The target was a PadR family transcriptional regulator.

Target sequence: MGTAYQRLVRKLTIENLWLYVMSILKKEPLYGYEIGEKIGKNFGFKPGKVTCYMVLYKLKSEGLITTKTVPGNSGGPQRKYYVITPEGEKALEKAKTFLRKLYQEL

Starting nanobody sequence: QWQLVESGGGLVQAGGSLRLSCTASGFTVGDNFMGWYRQTAGNEREWVAFITWEGETNYADSVKGRFTISRDNAKNTVYLQMNSLKPEDTAVYYCATANDYYYGFDSWGQGTPVTVSS

In silico complex, binder last:
């Protein structure tokens, strides 16, 4: 389990991965395989591939992101990229406002 | 209430093939992420492959090109076709799914052992 601080970090990063996924997608649409690496680069922790895809699909079912499909190369399988929705942008801004207030009051 | 039952494991010569099956009850495989993991003695479980509810597949580098995950929604079953097997593929193979997609796979079958002899 680790220290109280280590538990806080885990709960605010990997256990709330949706926040970091949404932050990246607000900047640009991405393919699913790109998301984990971008989170690693921008936030200093790297989620597993399975967890990234599960979070993406859950966010889609909640209407916070959507997908666009493009044809596969040379008759290969279609490829899917992820796009934040207006509802997703509102949810992200609401979360950021909440976190800013928490930071200022602690 | 719900279960995952793996089958199809066994002993096979290097270079051979096996097809693992995972039949679900209590939920629909086509509506869920389904995955395969494997575990060798003394090691942590290693992810092998998953299939999303939209049918997108992903593979670990160690098995890419040799293993294929698929499903048959009518039989509520997920498969792992394993070709060109190597002794290092020897492991217990587990089928998996998730109830809470924010926190990854959380539900597992009993496992089916695979031994690849040299």
């Amino acid at each position: 389990m680790g220290t109280a601080y280590q538990r806080l970090v885990r709960k605010l990063t990997i256990e709330n991965l949706w926040l970091y996924v949404m932050s990246i997608l607000k900047k640009e649409p991405l393919y699913g395989y790109e998301i984990g690496e971008k989170i690693g680069k921008n936030f200093g922790f790297k989620p597993g591939k399975v967890t990234c895809y599960m979070v993406l699909y859950k966010l889609k079912s909640e209407g916070l992101i959507t997908t666009k499909t493009v044809p596969g190369n040379s008759g290969g399988p279609q490829r899917k990229y992820y796009v934040i929705t207006p509802e997703g942008e509102k949810a992200l801004e609401k979360a950021k406002t909440f976190l800013r207030k928490l930071y200022q009051e602690l | 209430q719900w279960q995952l039952v793996e089958s199809g494991g066994g002993l096979v010569q290097a270079g051979g093939s096996l097809r693992l099956s995972c039949t679900a009850s209590g939920f629909t495989v086509g509506d869920n992420f389904m995955g395969w993991y494997r575990q060798t003695a003394g090691n942590e479980r290693e992810w092998v492959a998953f299939i999303t509810w939209e049918g997108e597949t992903n593979y670990a580098d160690s098995v890419k090109g040799r293993f294929t995950i698929s499903r048959d929604n009518a039989k509520n079953t997920v498969y792992l076709q394993m070709n060109s097997l190597k002794p290092e593929d020897t492991a217990v193979y587990y089928c998996a799914t998730a109830n809470d997609y924010y926190y990854g796979f959380d539900s597992w079958g009993q496992g089916t052992p695979v031994t690849v002899s040299s």

All structures and binding outcomes here were predicted by computer, and none was measured in an experiment.

The first mutant combined F33L in CDR1 with Y102D in CDR3 (residues are numbered sequentially along each chain). The nanobody's Phe33 rested against the target's Tyr53, Met54 and Tyr57, while its Tyr102 touched target Trp18, Val55 and Lys58 and hydrogen-bonded to Glu62. The pair was predicted to be deleterious, so the starting design remained the current lead. No reliable bound structure emerged. Both replacements removed an aromatic ring from the interface, and either could have been responsible.

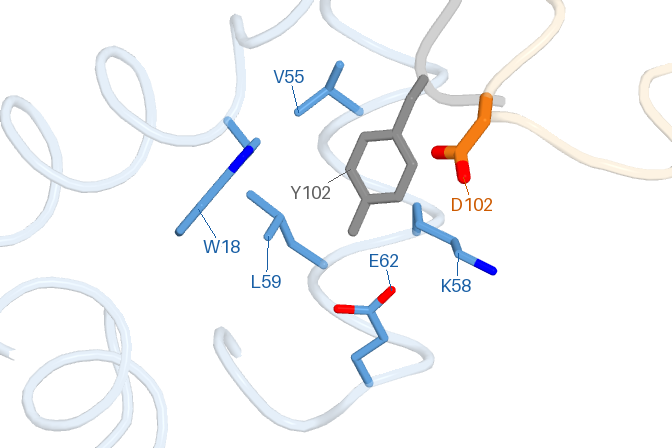
Y102D beside target Trp18, Val55, Lys58 and Glu62, with the old side chain in gray, the new one in orange and target residues in blue. Throughout, dashed lines are the polar contacts of just the one model drawn; only those that persist from model to model count as bonds in the text.

Next came Y101D and Y103G, both in CDR3, where Tyr101 had leaned on the target's Met54 and Tyr103 on its Glu15. Predicted affinity decreased sharply, and the mutant could not be placed with confidence. Lost ring packing, a charge near a methionine and a floppier loop were all plausible causes.

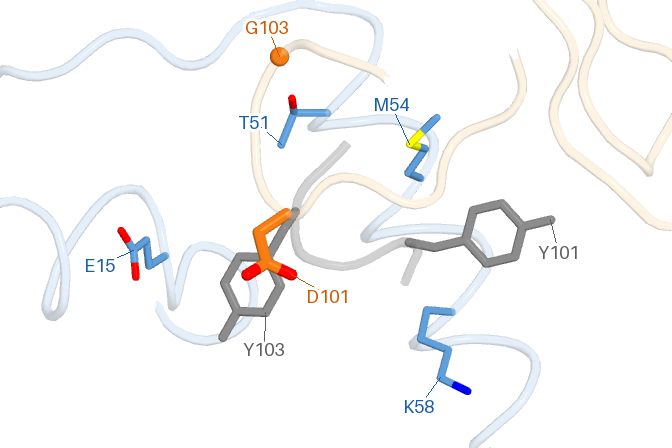
Y101D and Y103G laid onto the current lead's pose, near target Glu15, Thr51, Met54 and Lys58.

A98Y and F105L enlarged one CDR3 side chain and shrank another. Ala98 and Phe105 both met the target's Met54, and Phe105 also reached its Val50. This mutant came out far behind in the prediction, with no dependable geometry to inspect. Tyrosine may have been too large for the alanine's space, or leucine may have covered the nonpolar patch less well.

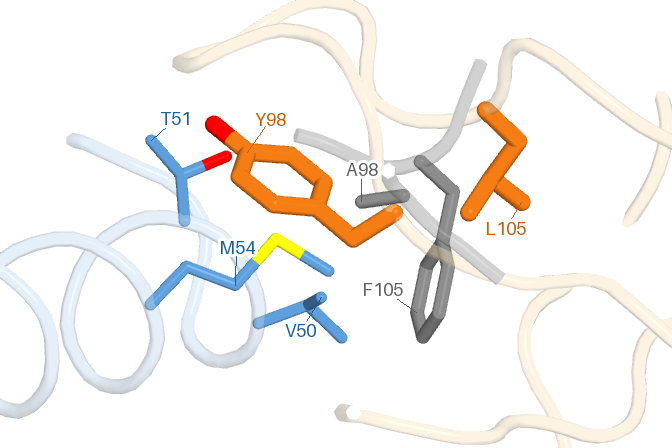
A98Y and F105L superimposed on the current lead's pose, with target Val50, Thr51 and Met54.

Another mutant paired F33I with Y103Q, replacing the ring that lay on target Tyr53, Met54 and Tyr57 and the one beside target Glu15. The combination was expected to hurt. Its contacts were uncertain, though a branched isoleucine would probably imitate a flat ring poorly. The glutamine's share of the loss could not be separated out.

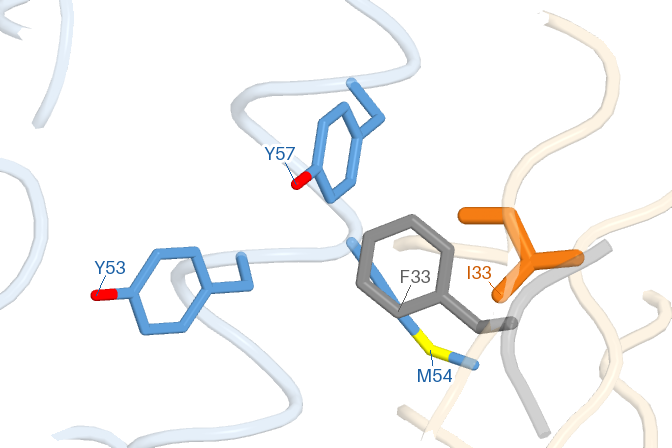
F33I against target Tyr53, Met54 and Tyr57.

F33N was then tried with F105L. The two original phenylalanines shared the target's Met54, with Phe33 extending to target Tyr53 and Tyr57, and Phe105 to target Val50. Together the replacements were predicted to be strongly deleterious. No convincing complex was obtained, perhaps because a small polar amide and a leucine left too little surface against this hydrophobic stretch of helix.

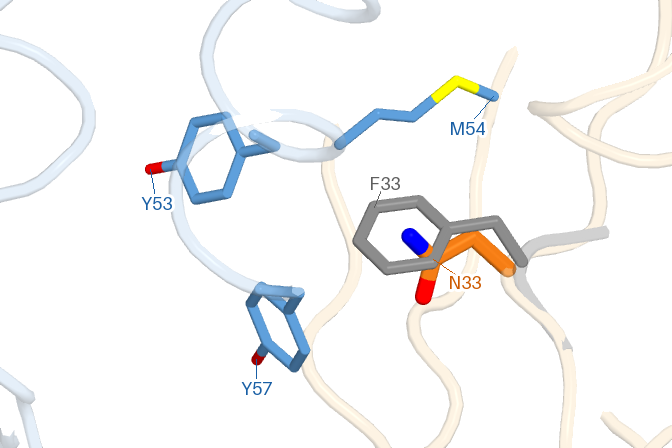
F33N laid onto the current lead's pose, beside target Tyr53, Met54 and Tyr57.

The single replacement D100L changed a CDR3 aspartate that had no consistent contact with the target. Predicted affinity fell steeply, and the nanobody's position became uncertain. The contacts did not explain this result, although the aspartate might have supported the shape of this version of the loop.

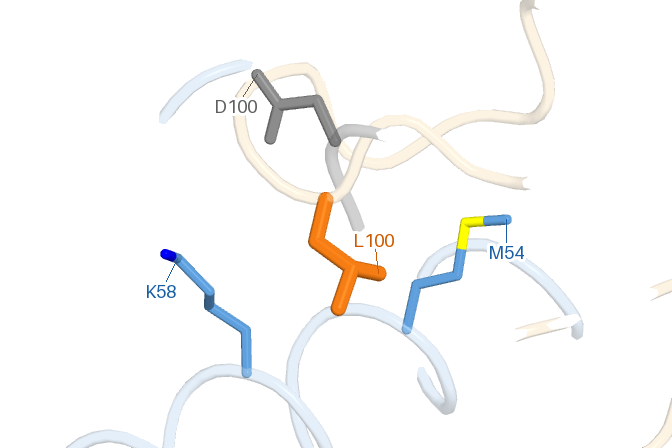
D100L near target Met54 and Lys58.

F33N appeared again, now with N58H in CDR2. Whereas Phe33 sat against target Tyr53, Met54 and Tyr57, the nanobody's Asn58 only grazed target Lys49 and Tyr53. The prediction put this mutant far behind the current lead and offered no trustworthy structure. Both mutants carrying Asn33 had now fared badly, which cast suspicion on a polar residue there without isolating its effect.

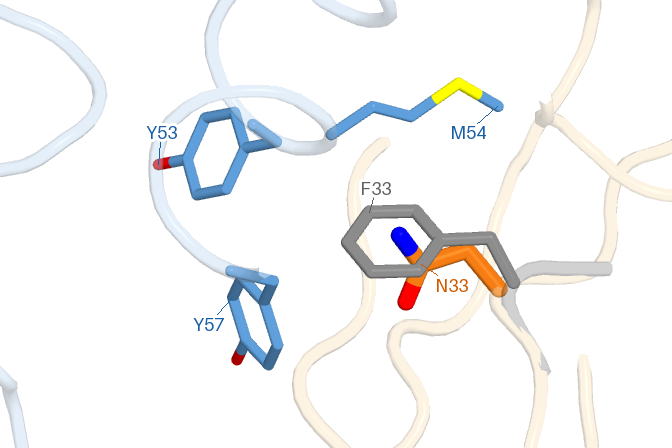
F33N from this mutant, overlaid on the current lead's pose with target Tyr53, Met54 and Tyr57.

F33M changed only the phenylalanine facing target Tyr53, Met54 and Tyr57. It was predicted to be deleterious, and the methionine's contacts could not be established. Since methionine is also sizeable and nonpolar, hydrophobicity alone seemed insufficient. A rigid aromatic ring probably fitted the target's tyrosines better than a flexible chain did.

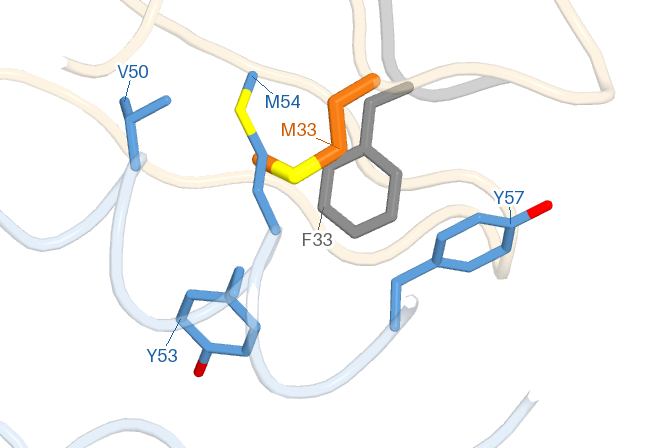
F33M among target Val50, Tyr53, Met54 and Tyr57.

G104Y put a large ring on a CDR3 glycine that had only brushed the target's Thr51 and Met54. The replacement was expected to hurt, and no clear binding arrangement was found. The ring may have crowded the target helix or the neighboring residues of its own loop.

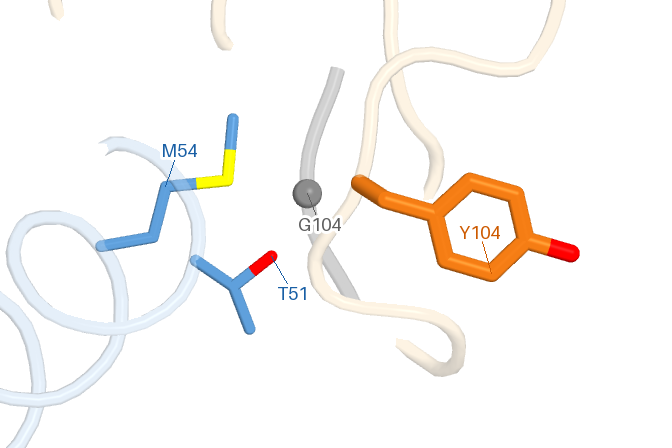
G104Y next to target Thr51 and Met54.

With A98W, the small side chain touching target Met54 became the largest one available. Predicted affinity decreased. There was no reliable structure to confirm a clash, but this result and the earlier mutant containing A98Y were both consistent with limited room at nanobody position 98.

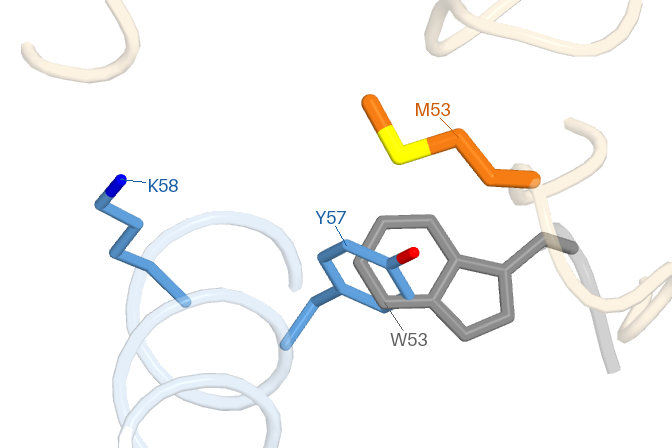
A98W beside target Val50, Thr51 and Met54.

In CDR2, W53M replaced a tryptophan that lay against the target's Tyr57. The change was predicted to be neutral and was not carried forward. Methionine still touched Tyr57, suggesting that this contact did not require tryptophan. Elsewhere, the nanobody's Phe33 lost contact with target Tyr53, its Phe50 parted from target Val50, and its Thr52 lost a hydrogen bond to target Tyr57, all without an evident net cost.

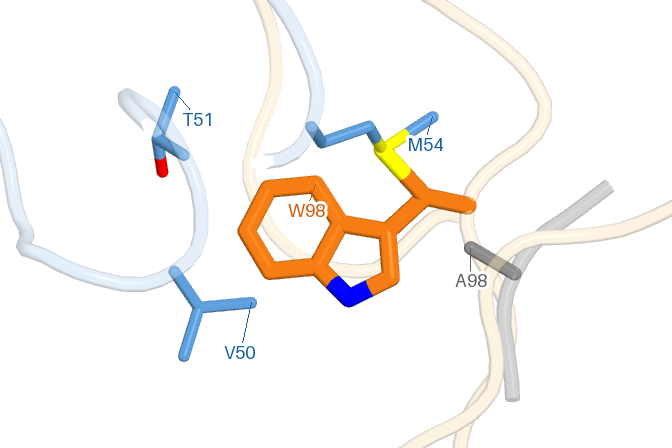
Close-up of A98W with target Val50, Thr51 and Met54.

Y102I and G104Y were tested together. Tyr102 had packed against target Trp18, Val55 and Lys58 and hydrogen-bonded to Glu62, while Gly104 made only glancing contact with target Thr51 and Met54. The mutant came out behind in the prediction, and its placement was unresolved. Isoleucine could not supply the tyrosine's hydrogen bond, but G104Y had been unfavorable alone, so the effect of Y102I remained unclear.

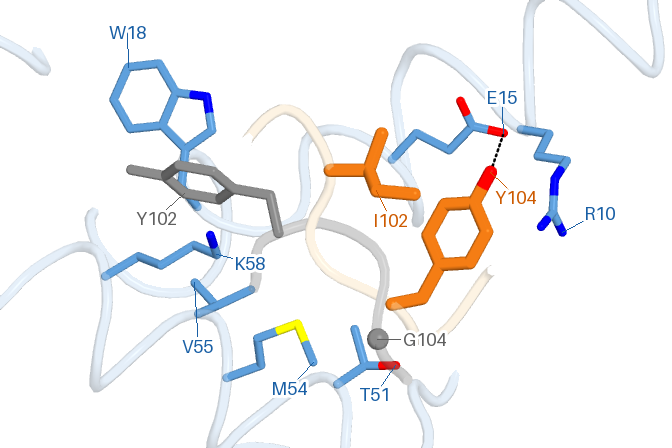
Y102I and G104Y with target residues including Trp18, Thr51, Met54, Val55 and Lys58.

The next mutant joined W53Y to G104K, changing the tryptophan on target Tyr57 and the glycine that skimmed target Thr51 and Met54. Predicted affinity increased, and both replacements entered the current lead. The nanobody's new Tyr53 kept the contact with target Tyr57, while Lys104 scarcely reached target Met54. Within CDR3, the backbone of Tyr103 gained a hydrogen bond to target Thr51, Tyr101 left target Met54, and Tyr102 left target Val55. The loop may have settled more favorably, but neither replacement could be credited alone.

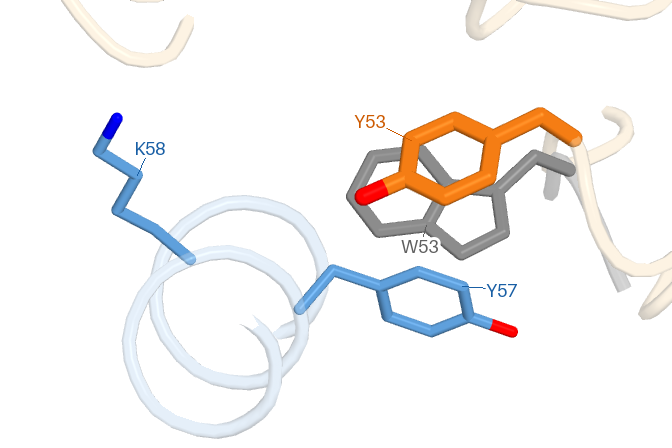
W53Y alongside target Tyr57 and Lys58.

D100L was made on this new background, where Asp100 still had no steady partner on the target. It was predicted to be beneficial and was kept. Leu100 packed against target Met54, a natural pairing of nonpolar side chains. The nanobody also gained packing between its Glu56 and target Lys80 and a salt bridge between its Asp61 and target Lys49, while the backbone hydrogen bond from Tyr103 to target Thr51 disappeared.

The same replacement had been strongly unfavorable in the starting design. W53Y and G104K may have shifted CDR3 so that leucine could reach the methionine, a reminder that a replacement's value can depend on the sequence around it.

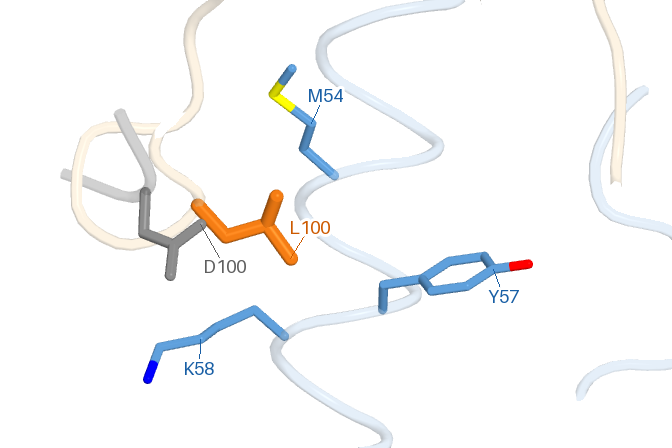
D100L with target Met54, Tyr57 and Lys58.

F33L and Y53F followed. The nanobody's Phe33 still contacted target Tyr53, Met54 and Tyr57, and its own Tyr53 also rested on target Tyr57. This pair was expected to hurt badly, and it gave no credible bound structure. Losing the ring at position 33 was a likely contributor, given F33M, though removing the tyrosine's hydroxyl might also have mattered.

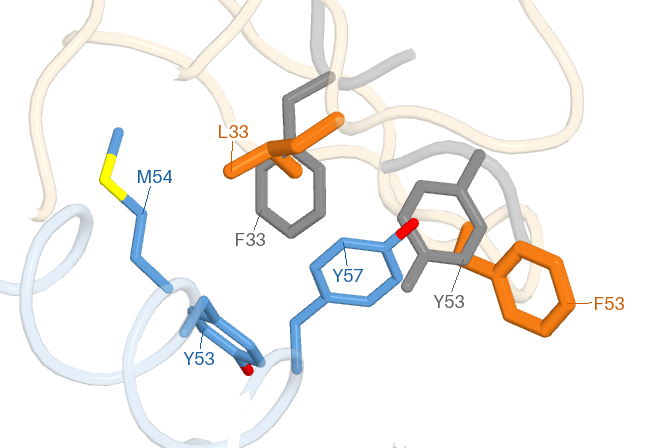
The nanobody replacements F33L and Y53F facing target Tyr53, Met54 and Tyr57.

N58H was then tested alone, at the asparagine that lightly touched target Lys49 and Tyr53. It came out ahead in the prediction and joined the current lead. His58 packed against the target's Tyr53, probably because its ring offered a broader surface than the amide had. The gain came even though the nanobody's Glu56 lost its packing against target Tyr57 and Lys80 and a hydrogen bond to target Tyr82. F33N may have masked this benefit earlier, although the background had also changed.

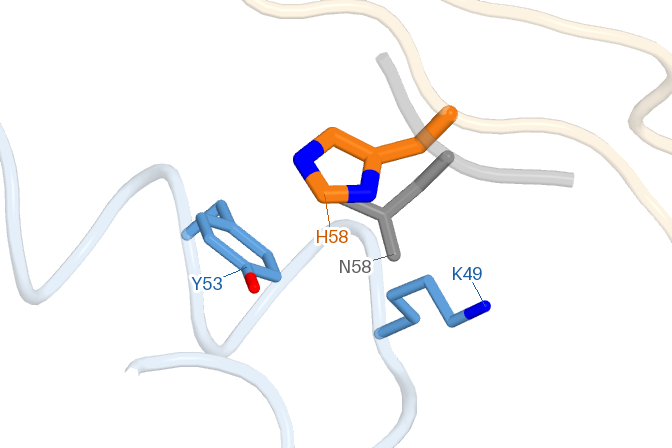
N58H near target Lys49 and Tyr53.

Y53F was next combined with E56Y. The nanobody's Tyr53 lay against target Tyr57, while Glu56 hydrogen-bonded to that residue and formed a salt bridge with target Lys80. Predicted affinity dropped greatly, leaving the new contacts undetermined. An uncharged tyrosine could not preserve the salt bridge, which was one plausible cause. However, Y53F had now appeared in two strongly unfavorable pairs and could not be assumed harmless.

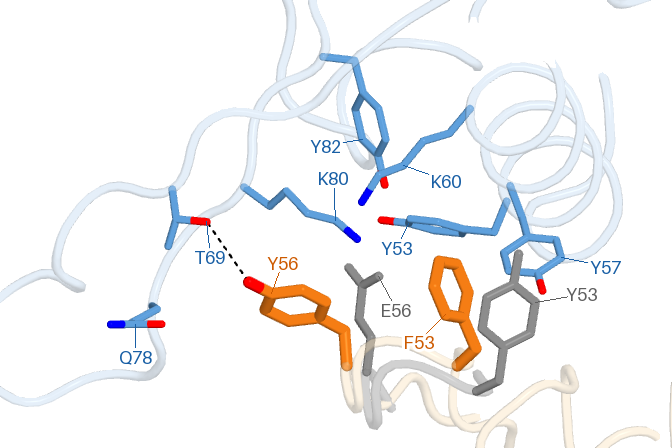
The nanobody replacements E56Y and Y53F, with target residues including Tyr57, Lys60, Lys80 and Tyr82.

T52F replaced a small CDR2 threonine that both touched and hydrogen-bonded to the target's Tyr57. It was predicted to be highly deleterious, and the current lead was retained. No dependable complex emerged. Phenylalanine lacks threonine's hydroxyl and probably needed more room than this site offered.

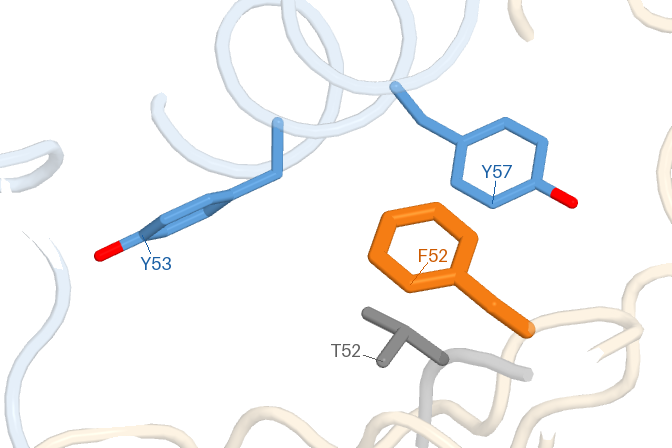
T52F beside target Tyr53 and Tyr57.

The best design overall carried W53Y, N58H, D100L and G104K, and it came out far ahead of the starting nanobody in the prediction.

Final sequence: QWQLVESGGGLVQAGGSLRLSCTASGFTVGDNFMGWYRQTAGNEREWVAFITYEGETHYADSVKGRFTISRDNAKNTVYLQMNSLKPEDTAVYYCATANLYYYKFDSWGQGTPVTVSS

Its interface was modelled with moderate confidence. The nanobody's Tyr103 now lay against target Met54, Val55 and Lys58, while Tyr101 and Tyr102 were no longer among the contacting residues. One possible weakness was that framework Lys64 sat close to the like-charged target Lys49.

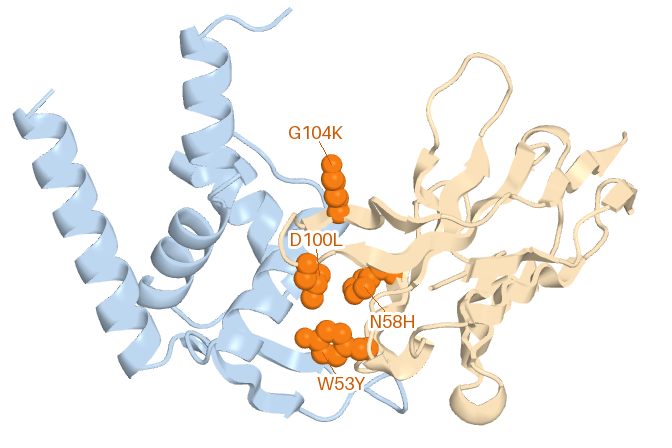
The whole final complex, with the target in pale blue, the nanobody in pale orange and side chains that differ from the start as orange spheres.

Against this target, the predictions favored aromatic and nonpolar cover for the helical face formed by Val50, Tyr53, Met54 and Tyr57. On the nanobody, that meant phenylalanine at position 33, supported by the rings of Trp47, Phe50, His58, Tyr103 and Phe105. Target Met54 was also met by a small Ala98 and by Leu100, the latter favored only once W53Y and G104K were present. Around target Tyr57, the preferred designs kept a small hydrogen-bonding Thr52 and a tyrosine at nanobody position 53, with acidic Glu54 pairing with target Lys60 and Lys80, and Glu56 with Lys80.

The predictions disfavored losing the ring at position 33 and adding bulky aromatics at 52, 98 or 104. Mutants that removed the CDR3 aromatics, the charge of Glu56 or the hydroxyl of the nanobody's Tyr53 also fell behind, though those replacements were only tested in pairs, so the case against each was less certain.